A nanobody against a helix-turn-helix domain, mutation by mutation

The target is an HTH rpiR-type domain-containing protein from Thomasclavelia, and the sequence shown may be one domain of it. Domains of this type are generally found in DNA-binding regulators.

Target sequence: MLIIQKMEVIKLSSNEEIIKNFILENKEQLKNLTLKQIAAKIYVSPAALVVFAKKIGYSGWNQFKEDFILELQYLNSHFQQIDAILLLIARIIS

The binder is a nanobody of 113 residues, numbered here sequentially along the chain.

Starting design: QVQLQESGGGLVQPGGSLRLSCAASGTISNSPYLGWYRQAPGKERELVASILLNGETYYAESVEGRFTISRDNVKNTLYLQMNSLKPEDTAMYYCKDIVRNSWGQGTQVTVSS

Co-folded model of the target and the binder:
Amino acid sequence: MLIIQKMEVIKLSSNEEIIKNFILENKEQLKNLTLKQIAAKIYVSPAALVVFAKKIGYSGWNQFKEDFILELQYLNSHFQQIDAILLLIARIIS
Amino acid sequence: QVQLQESGGGLVQPGGSLRLSCAASGTISNSPYLGWYRQAPGKERELVASILLNGETYYAESVEGRFTISRDNVKNTLYLQMNSLKPEDTAMYYCKDIVRNSWGQGTQVTVSS
């Protein structure tokens, strides 16, 4: 299951919805923002970002962020149905 | 900027059917992930159904077996077929380009005798 799917399917708290909306609105800048910078911008604790990442199934924020950026890159580069899904499945297997 | 327009809402009796459509100005066929949401008065907006570019679907428990999401990339249109409608399905229904985080303006569905 893609990260973008998990974020829509899993029940999120109000703070977790704010985090989701921020990363979707700031996809291009996300790679350049630290955990502390994001937390400050949306008025949540750094711990809230870690809790969000764990709820999605990651051990921490940095692992979540790196994988989400890669997922966005593959989705943007491969809008053909087969290519985009095959690349993301290969990541899950590796 | 994507502009999304829902249509097909209306008043229907319990047990009836409606088909919602969502048309976009040229980018919905490229979106990897699209969805239908609904918001009843006094409630939070909730995910009803979603569809990936490869055709994989998700349904909320409350609509599974009754609703069918589909997409037509030639017409650049997202659909929601709603069967066996219940009064609790009464809500404003919104389509969303989930990756772009872009919402339509909504179409009202009212299920009442």

Every structure and every binding effect described here is computed; nothing has been measured.

How does the starting design sit? It lies mostly against target helices. From the binder's CDR1, Pro32 rests on target Leu75 and Phe79, while Tyr33 covers Ile4, Gln5 and Glu8. From CDR2, Leu52 meets Leu2 and Gln5, Leu53 meets Phe79, and Tyr58 meets Val9. In CDR3, Lys96 forms a salt bridge with Glu8, though it also sits near the like-charged Lys20. Ile98 and Val99 both reach Ile4, and Asn101 bonds to Glu25. Each trial alters the best design so far, called the template, and a mutation is kept only if predicted binding improves.

1. How do Leu52Tyr and Val99Pro, made together, alter the interaction between binder and target? It is predicted to be greatly diminished, and the template stays. Leu52 had been touching target Leu2 and Gln5; Val99 had been touching Ile4, with a backbone hydrogen bond to Lys27. The model offers no reliable placement for the variant, so its new contacts cannot be read. Proline restricts the backbone, which may disturb that bond, but the pair leaves the blame undivided.

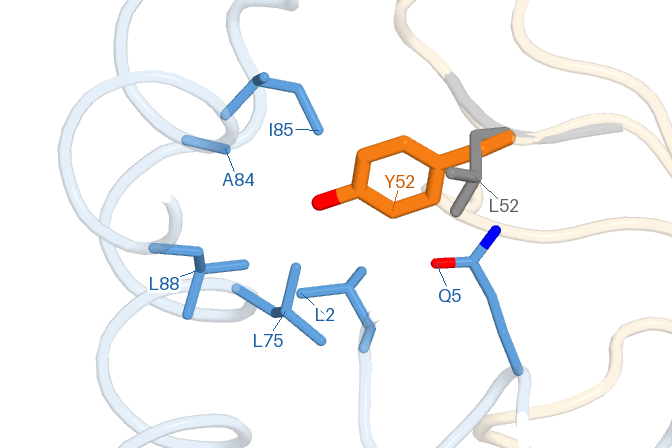
Leu52Tyr, with the old side chain in gray, the new one in orange and target residues including Leu2, Gln5 and Leu75 in blue; the variant is laid onto the earlier design's pose. In every panel, a dashed line is a polar contact in that particular model; the text goes by what most predictions agree on, which may be fewer bonds.

2. What's the verdict on Asn101Tyr, a single mutation in CDR3? Unfavourable, with much weaker predicted binding, so the template is unchanged. Asn101 had been resting on target Leu24 and hydrogen bonding to Glu25. Tyrosine's position is too uncertain to say what replaces those contacts. A likely reason is size: a bulky ring may not fit where a small polar side chain did.

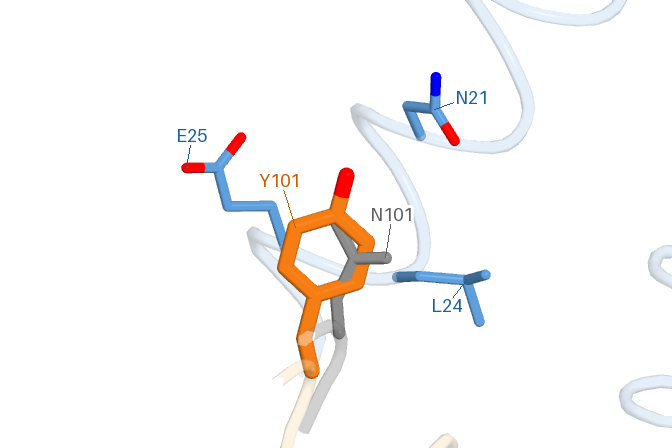
Asn101Tyr beside target residues Asn21, Leu24 and Glu25.

3. Quick check on Leu52Asp with Leu53Gly, neighbours in CDR2: gain, loss or wash? A large predicted loss, and the template stays. The two leucines had covered target Leu2, Gln5 and Phe79. Again the variant has no dependable placement. The inference is that a charged side chain and a bare glycine are poor substitutes for greasy ones here, though the trial cannot say which mutation costs more.

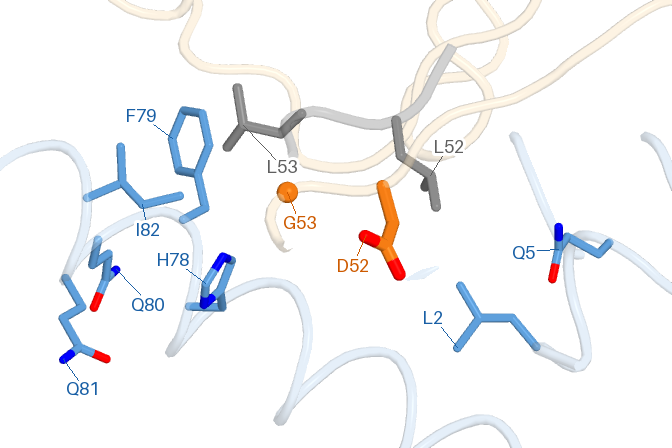
Leu52Asp and Leu53Gly near target residues including Leu2, Gln5, His78 and Phe79.

4. Does Gly55Ser, also in CDR2, alter the interaction? The prediction leaves it essentially unaltered, and the mutation is not carried forward. Gly55 makes no lasting contact with the target, and neither does the serine. A small change at a position that touches nothing would be expected to matter little.

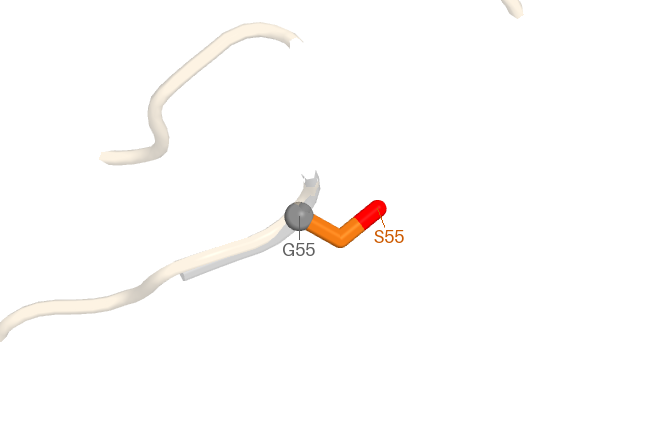
Gly55Ser, with the old binder laid onto the new pose and no target residue close enough to be drawn.

5. What's the verdict on Pro32Val plus Asn101Gly? Unfavourable: predicted binding is far weaker, and the template holds. Val32 still touches target Phe79 but loses Leu75. Gly101 loses both Leu24 and the hydrogen bond to Glu25, having no side chain to offer them. Elsewhere, binder Val74 picks up target Ala90, which evidently does not compensate. The two mutations cannot be separated here.

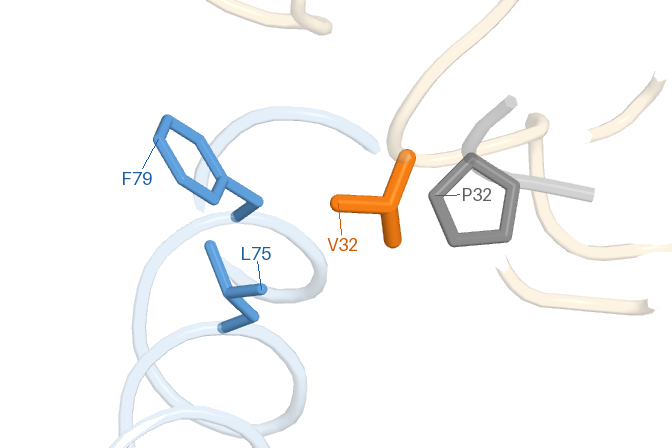
Pro32Val beside target residues Leu75 and Phe79.

6. And Asn54Tyr together with Asn101His: gain, loss or wash? A loss, by prediction, and the template remains. Tyr54 actually gains ground, reaching target His78 and Ile82 where Asn54 had touched nothing steadily. His101 stays against Leu24 and Glu25 but no longer hydrogen bonds to Glu25. That missing bond may outweigh the new contacts, although the pairing keeps this an inference.

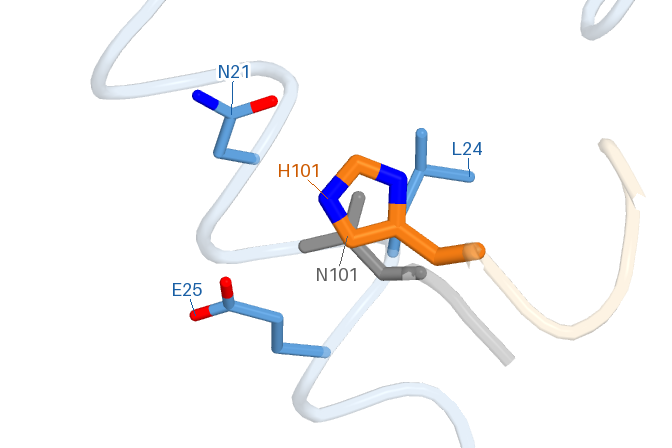
Asn101His beside target residues Asn21, Leu24 and Glu25.

7. How does Leu53Phe alter the interaction? It is predicted to be enhanced, and this variant becomes the new template. Leu53 had rested on target Phe79; Phe53 instead spreads over Tyr74, Leu75 and His78. A larger aromatic side chain plausibly covers more of this surface. As the only mutation made, it can take the credit.

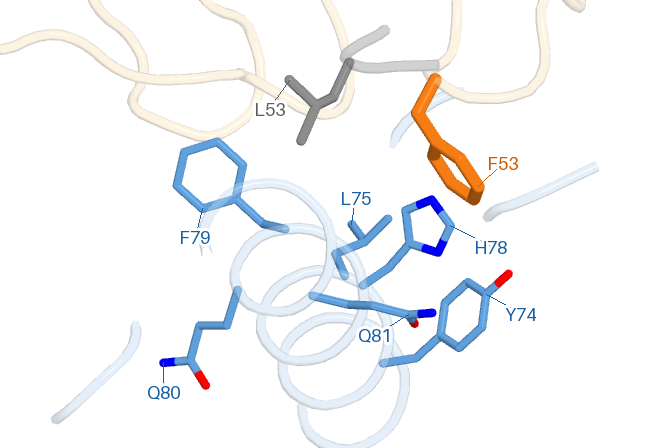
Leu53Phe among target residues including Tyr74, Leu75, His78 and Phe79.

8. What's the verdict on Tyr33Leu with Phe53Asp, made in the new template? Unfavourable, with much weaker predicted binding; the template stays. Tyr33 had been lying against target Ile4, Gln5 and Glu8, and Phe53 against Tyr74, Leu75 and His78. The variant cannot be placed with any confidence. Swapping an aromatic ring for a small charged group probably hurts at 53, but the share owed to Tyr33 is unknown.

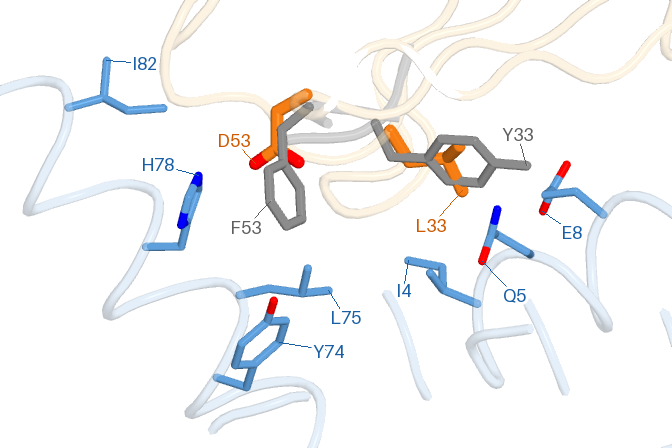
Phe53Asp and Tyr33Leu near target residues including Ile4, Gln5, Glu8, Tyr74 and Leu75, with the variant laid onto the earlier design's pose.

9. Now Leu52Tyr by itself: gain, loss or wash? A heavy loss, as predicted, so leucine stays in the template. Tyr52 keeps the contact with target Leu2 and even adds Leu75, yet binder Glu56 gives up its hydrogen bond to Gln5. The bulkier ring may be crowding its surroundings. The contact count alone would not have foretold this result.

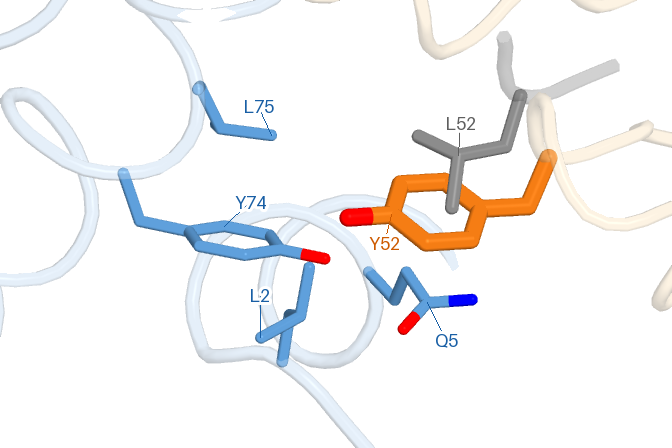
Leu52Tyr beside target residues Leu2, Gln5, Tyr74 and Leu75.

10. How do Ser29Gln and Val99Tyr together alter the interaction? The prediction is an enhanced one, and the pair enters the template. Ser29 had hydrogen bonded to target Asp83; Gln29 instead lies against Phe79 and Asp83. Tyr99 keeps Val99's contact with Ile4 and its backbone hydrogen bond to Lys27, while its side chain adds Lys27 and Leu75. Asn101 also settles against Glu25. The larger aromatic side chain may help, but this trial alone cannot divide the credit.

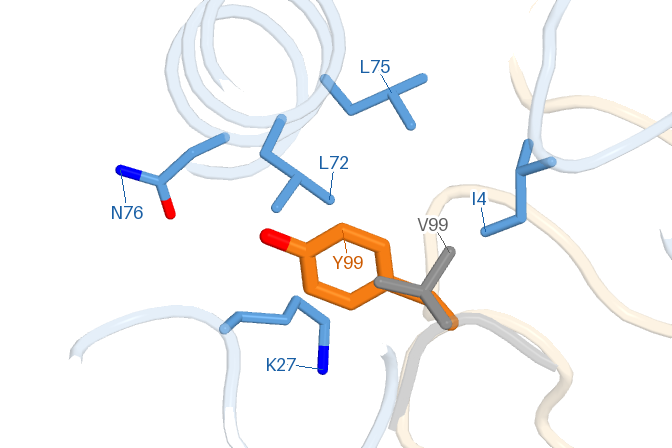
Val99Tyr among target residues Ile4, Lys27, Leu72, Leu75 and Asn76.

11. What's the verdict on Phe53Leu with Tyr99Ile? Unfavourable: predicted binding falls a long way, and the template keeps both aromatics. Leu53 only grazes target His78, where Phe53 had covered Tyr74, Leu75, His78 and Ile82. Ile99 holds Ile4 and the backbone bond to Lys27 but drops the side-chain packing on Lys27 and Leu75. Binder Arg100 leaves Phe79, and Asn101 no longer packs on Glu25, while Leu52 gains Gln5. Lost aromatic surface is the likely reason, with the two positions still entangled.

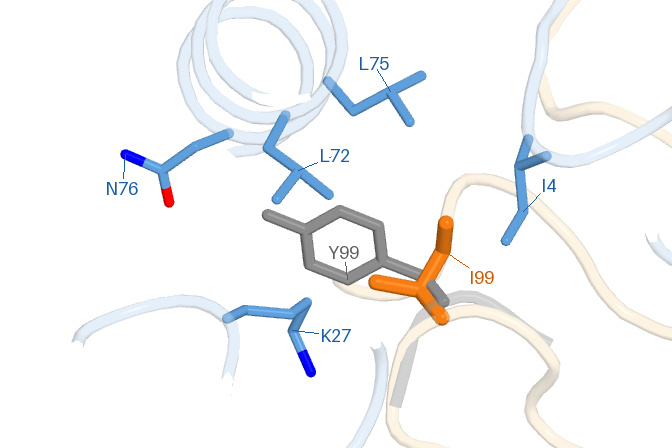
Tyr99Ile among target residues Ile4, Lys27, Leu72, Leu75 and Asn76.

12. Then Tyr99His alone: gain, loss or wash? A large predicted loss, and tyrosine stays in the template. Curiously, His99 shows the same contacts as Tyr99: target Ile4, Lys27 and Leu75, plus the backbone hydrogen bond to Lys27. The contacts therefore do not explain the drop. What the trial does show is that position 99 matters on its own.

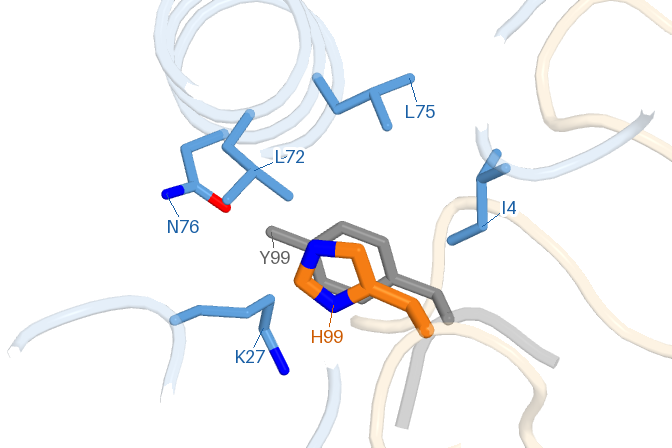
Tyr99His among target residues Ile4, Lys27, Leu72, Leu75 and Asn76.

13. How do Ile98Glu and Arg100Leu alter the interaction? It is predicted to be diminished, and the template stands. Ile98 had packed on target Ile4 and Glu8; Glu98 turns to Gln5, with a hydrogen bond. Leu100 still touches Phe79, as Arg100 did. The whole binder shifts: Tyr33 gains Leu2 and a bond to Gln5, but Tyr37 and Leu47 both lose Glu8, and Gln29 loses Phe79. Putting an acid near the acidic Glu8 is a plausible cause, though the mutations came as a pair.

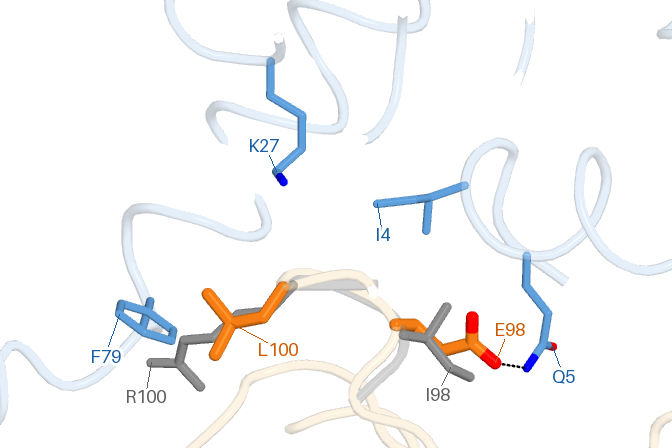
Ile98Glu and Arg100Leu near target residues Ile4, Gln5, Lys27 and Phe79, with the old binder laid onto the new pose.

14. What's the verdict on Gln29Trp? Neutral: predicted binding is about the same, and the template keeps glutamine. Gln29 had touched target Phe79 and Asp83, whereas Trp29 holds no steady contact at all. Since losing those contacts costs so little, they probably contribute little.

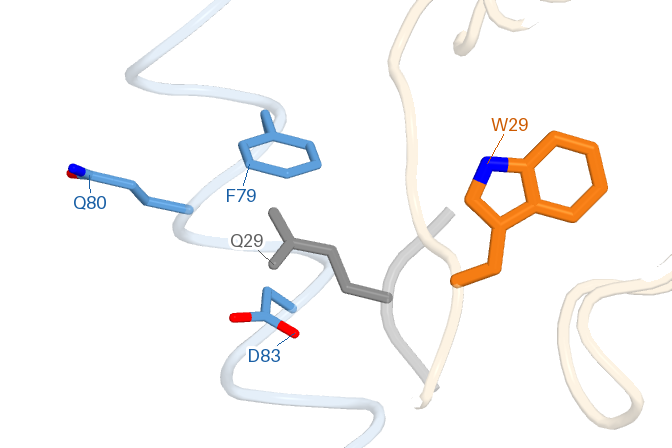
Gln29Trp near target residues Phe79, Gln80 and Asp83.

15. Ile28Val, next door in CDR1: gain, loss or wash? A wash, by prediction, and it is not carried forward. Ile28 had packed on target Leu86 and Leu87; the slightly shorter valine makes no steady contact. This greasy contact, too, seems dispensable.

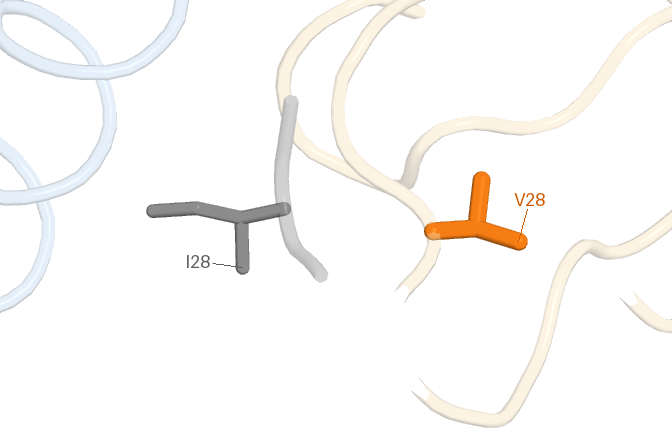
Ile28Val, with the old binder laid onto the new pose and no target residue close enough to be drawn.

16. How does pairing Ser31Leu with Arg100Tyr alter the interaction? The model expects it to be diminished, so the template stays. Leu31 merely brushes target Phe79, just as Ser31 did. Tyr100 gives up Phe79 for a faint touch on Lys27. Around them, Gln29 loses Phe79 and Asp83, and Pro32 loses Leu75. Reduced packing around Phe79 may be the reason, but neither mutation can be singled out.

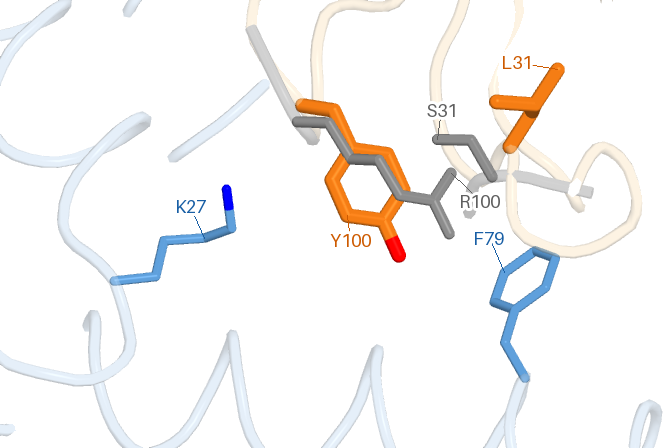
Arg100Tyr and Ser31Leu near target residues Lys27 and Phe79.

17. What's the verdict on Gln29Tyr? Neutral, with predicted binding about unchanged; the template keeps glutamine. Tyr29 loses the contacts with target Phe79 and Asp83 and finds no steady replacement. An aromatic ring evidently has little to grip here.

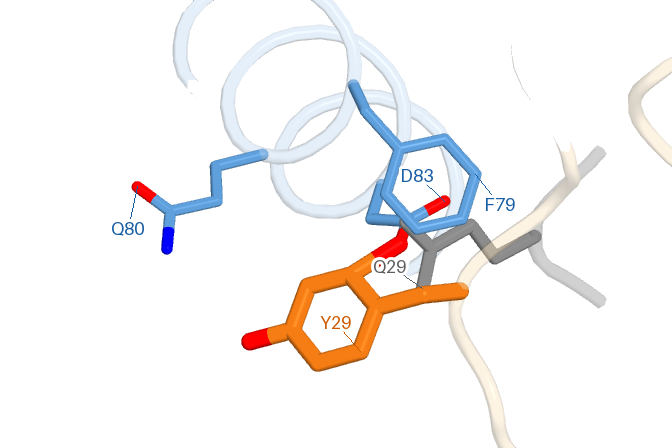
Gln29Tyr near target residues Phe79, Gln80 and Asp83.

18. And Gln29Ser, which restores the starting residue: gain, loss or wash? A wash, as predicted, and the template is kept. Ser29 makes no steady contact, yet almost nothing changes. This also helps with the earlier Ser29Gln and Val99Tyr pair: if position 29 can revert at little cost, most of that predicted gain probably belongs to Tyr99.

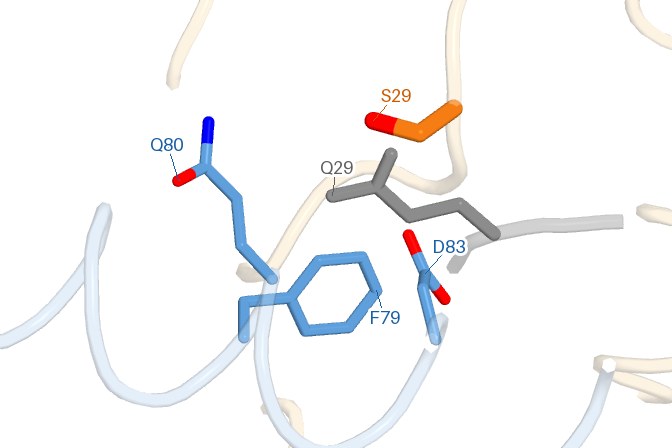
Gln29Ser near target residues Phe79, Gln80 and Asp83.

The best design is therefore the template carrying Ser29Gln, Leu53Phe and Val99Tyr, predicted to bind far better than the starting design.

Final design: QVQLQESGGGLVQPGGSLRLSCAASGTIQNSPYLGWYRQAPGKERELVASILFNGETYYAESVEGRFTISRDNVKNTLYLQMNSLKPEDTAMYYCKDIYRNSWGQGTQVTVSS

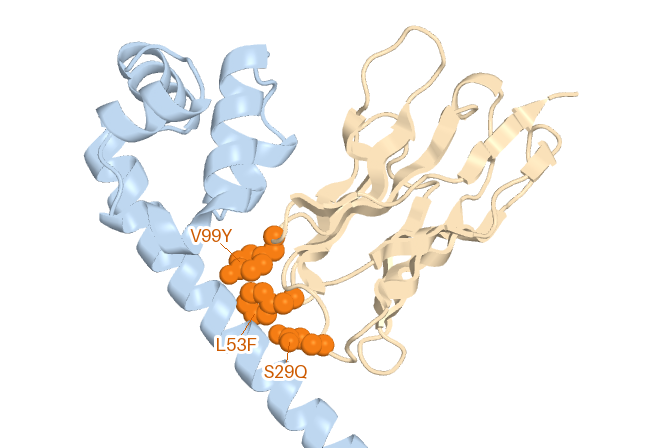
The whole final complex, with the target in pale blue, the binder in pale orange and the side chains that differ from the start as orange spheres.

So what does this target want from a binder? The predictions favor an aromatic side chain at 53, where phenylalanine covers Tyr74, Leu75, His78 and Ile82, and tyrosine at 99, against Ile4, Lys27 and Leu75. Histidine at 99 is not an adequate stand-in. Position 52 favors leucine against Leu2; tyrosine fails there even alone. Position 101 favors asparagine, small and polar, beside Leu24 and Glu25: tyrosine alone is costly, and glycine and histidine do poorly in pairs.

Other advice is softer. Pro32, Tyr33, Ile98 and Arg100 look worth keeping, but they were altered only alongside other mutations. Lys96, with its salt bridge to Glu8, was never tested. Positions 28, 29 and 55 tolerate the changes tried, so they offer little to gain or lose. What to avoid, on these predictions, is acid or glycine in place of the greasy CDR2 side chains and, more tentatively, an acid at 98 near Glu8. Above all, new contacts are no guarantee: Tyr52 and Tyr54 both gained some in variants predicted to bind worse.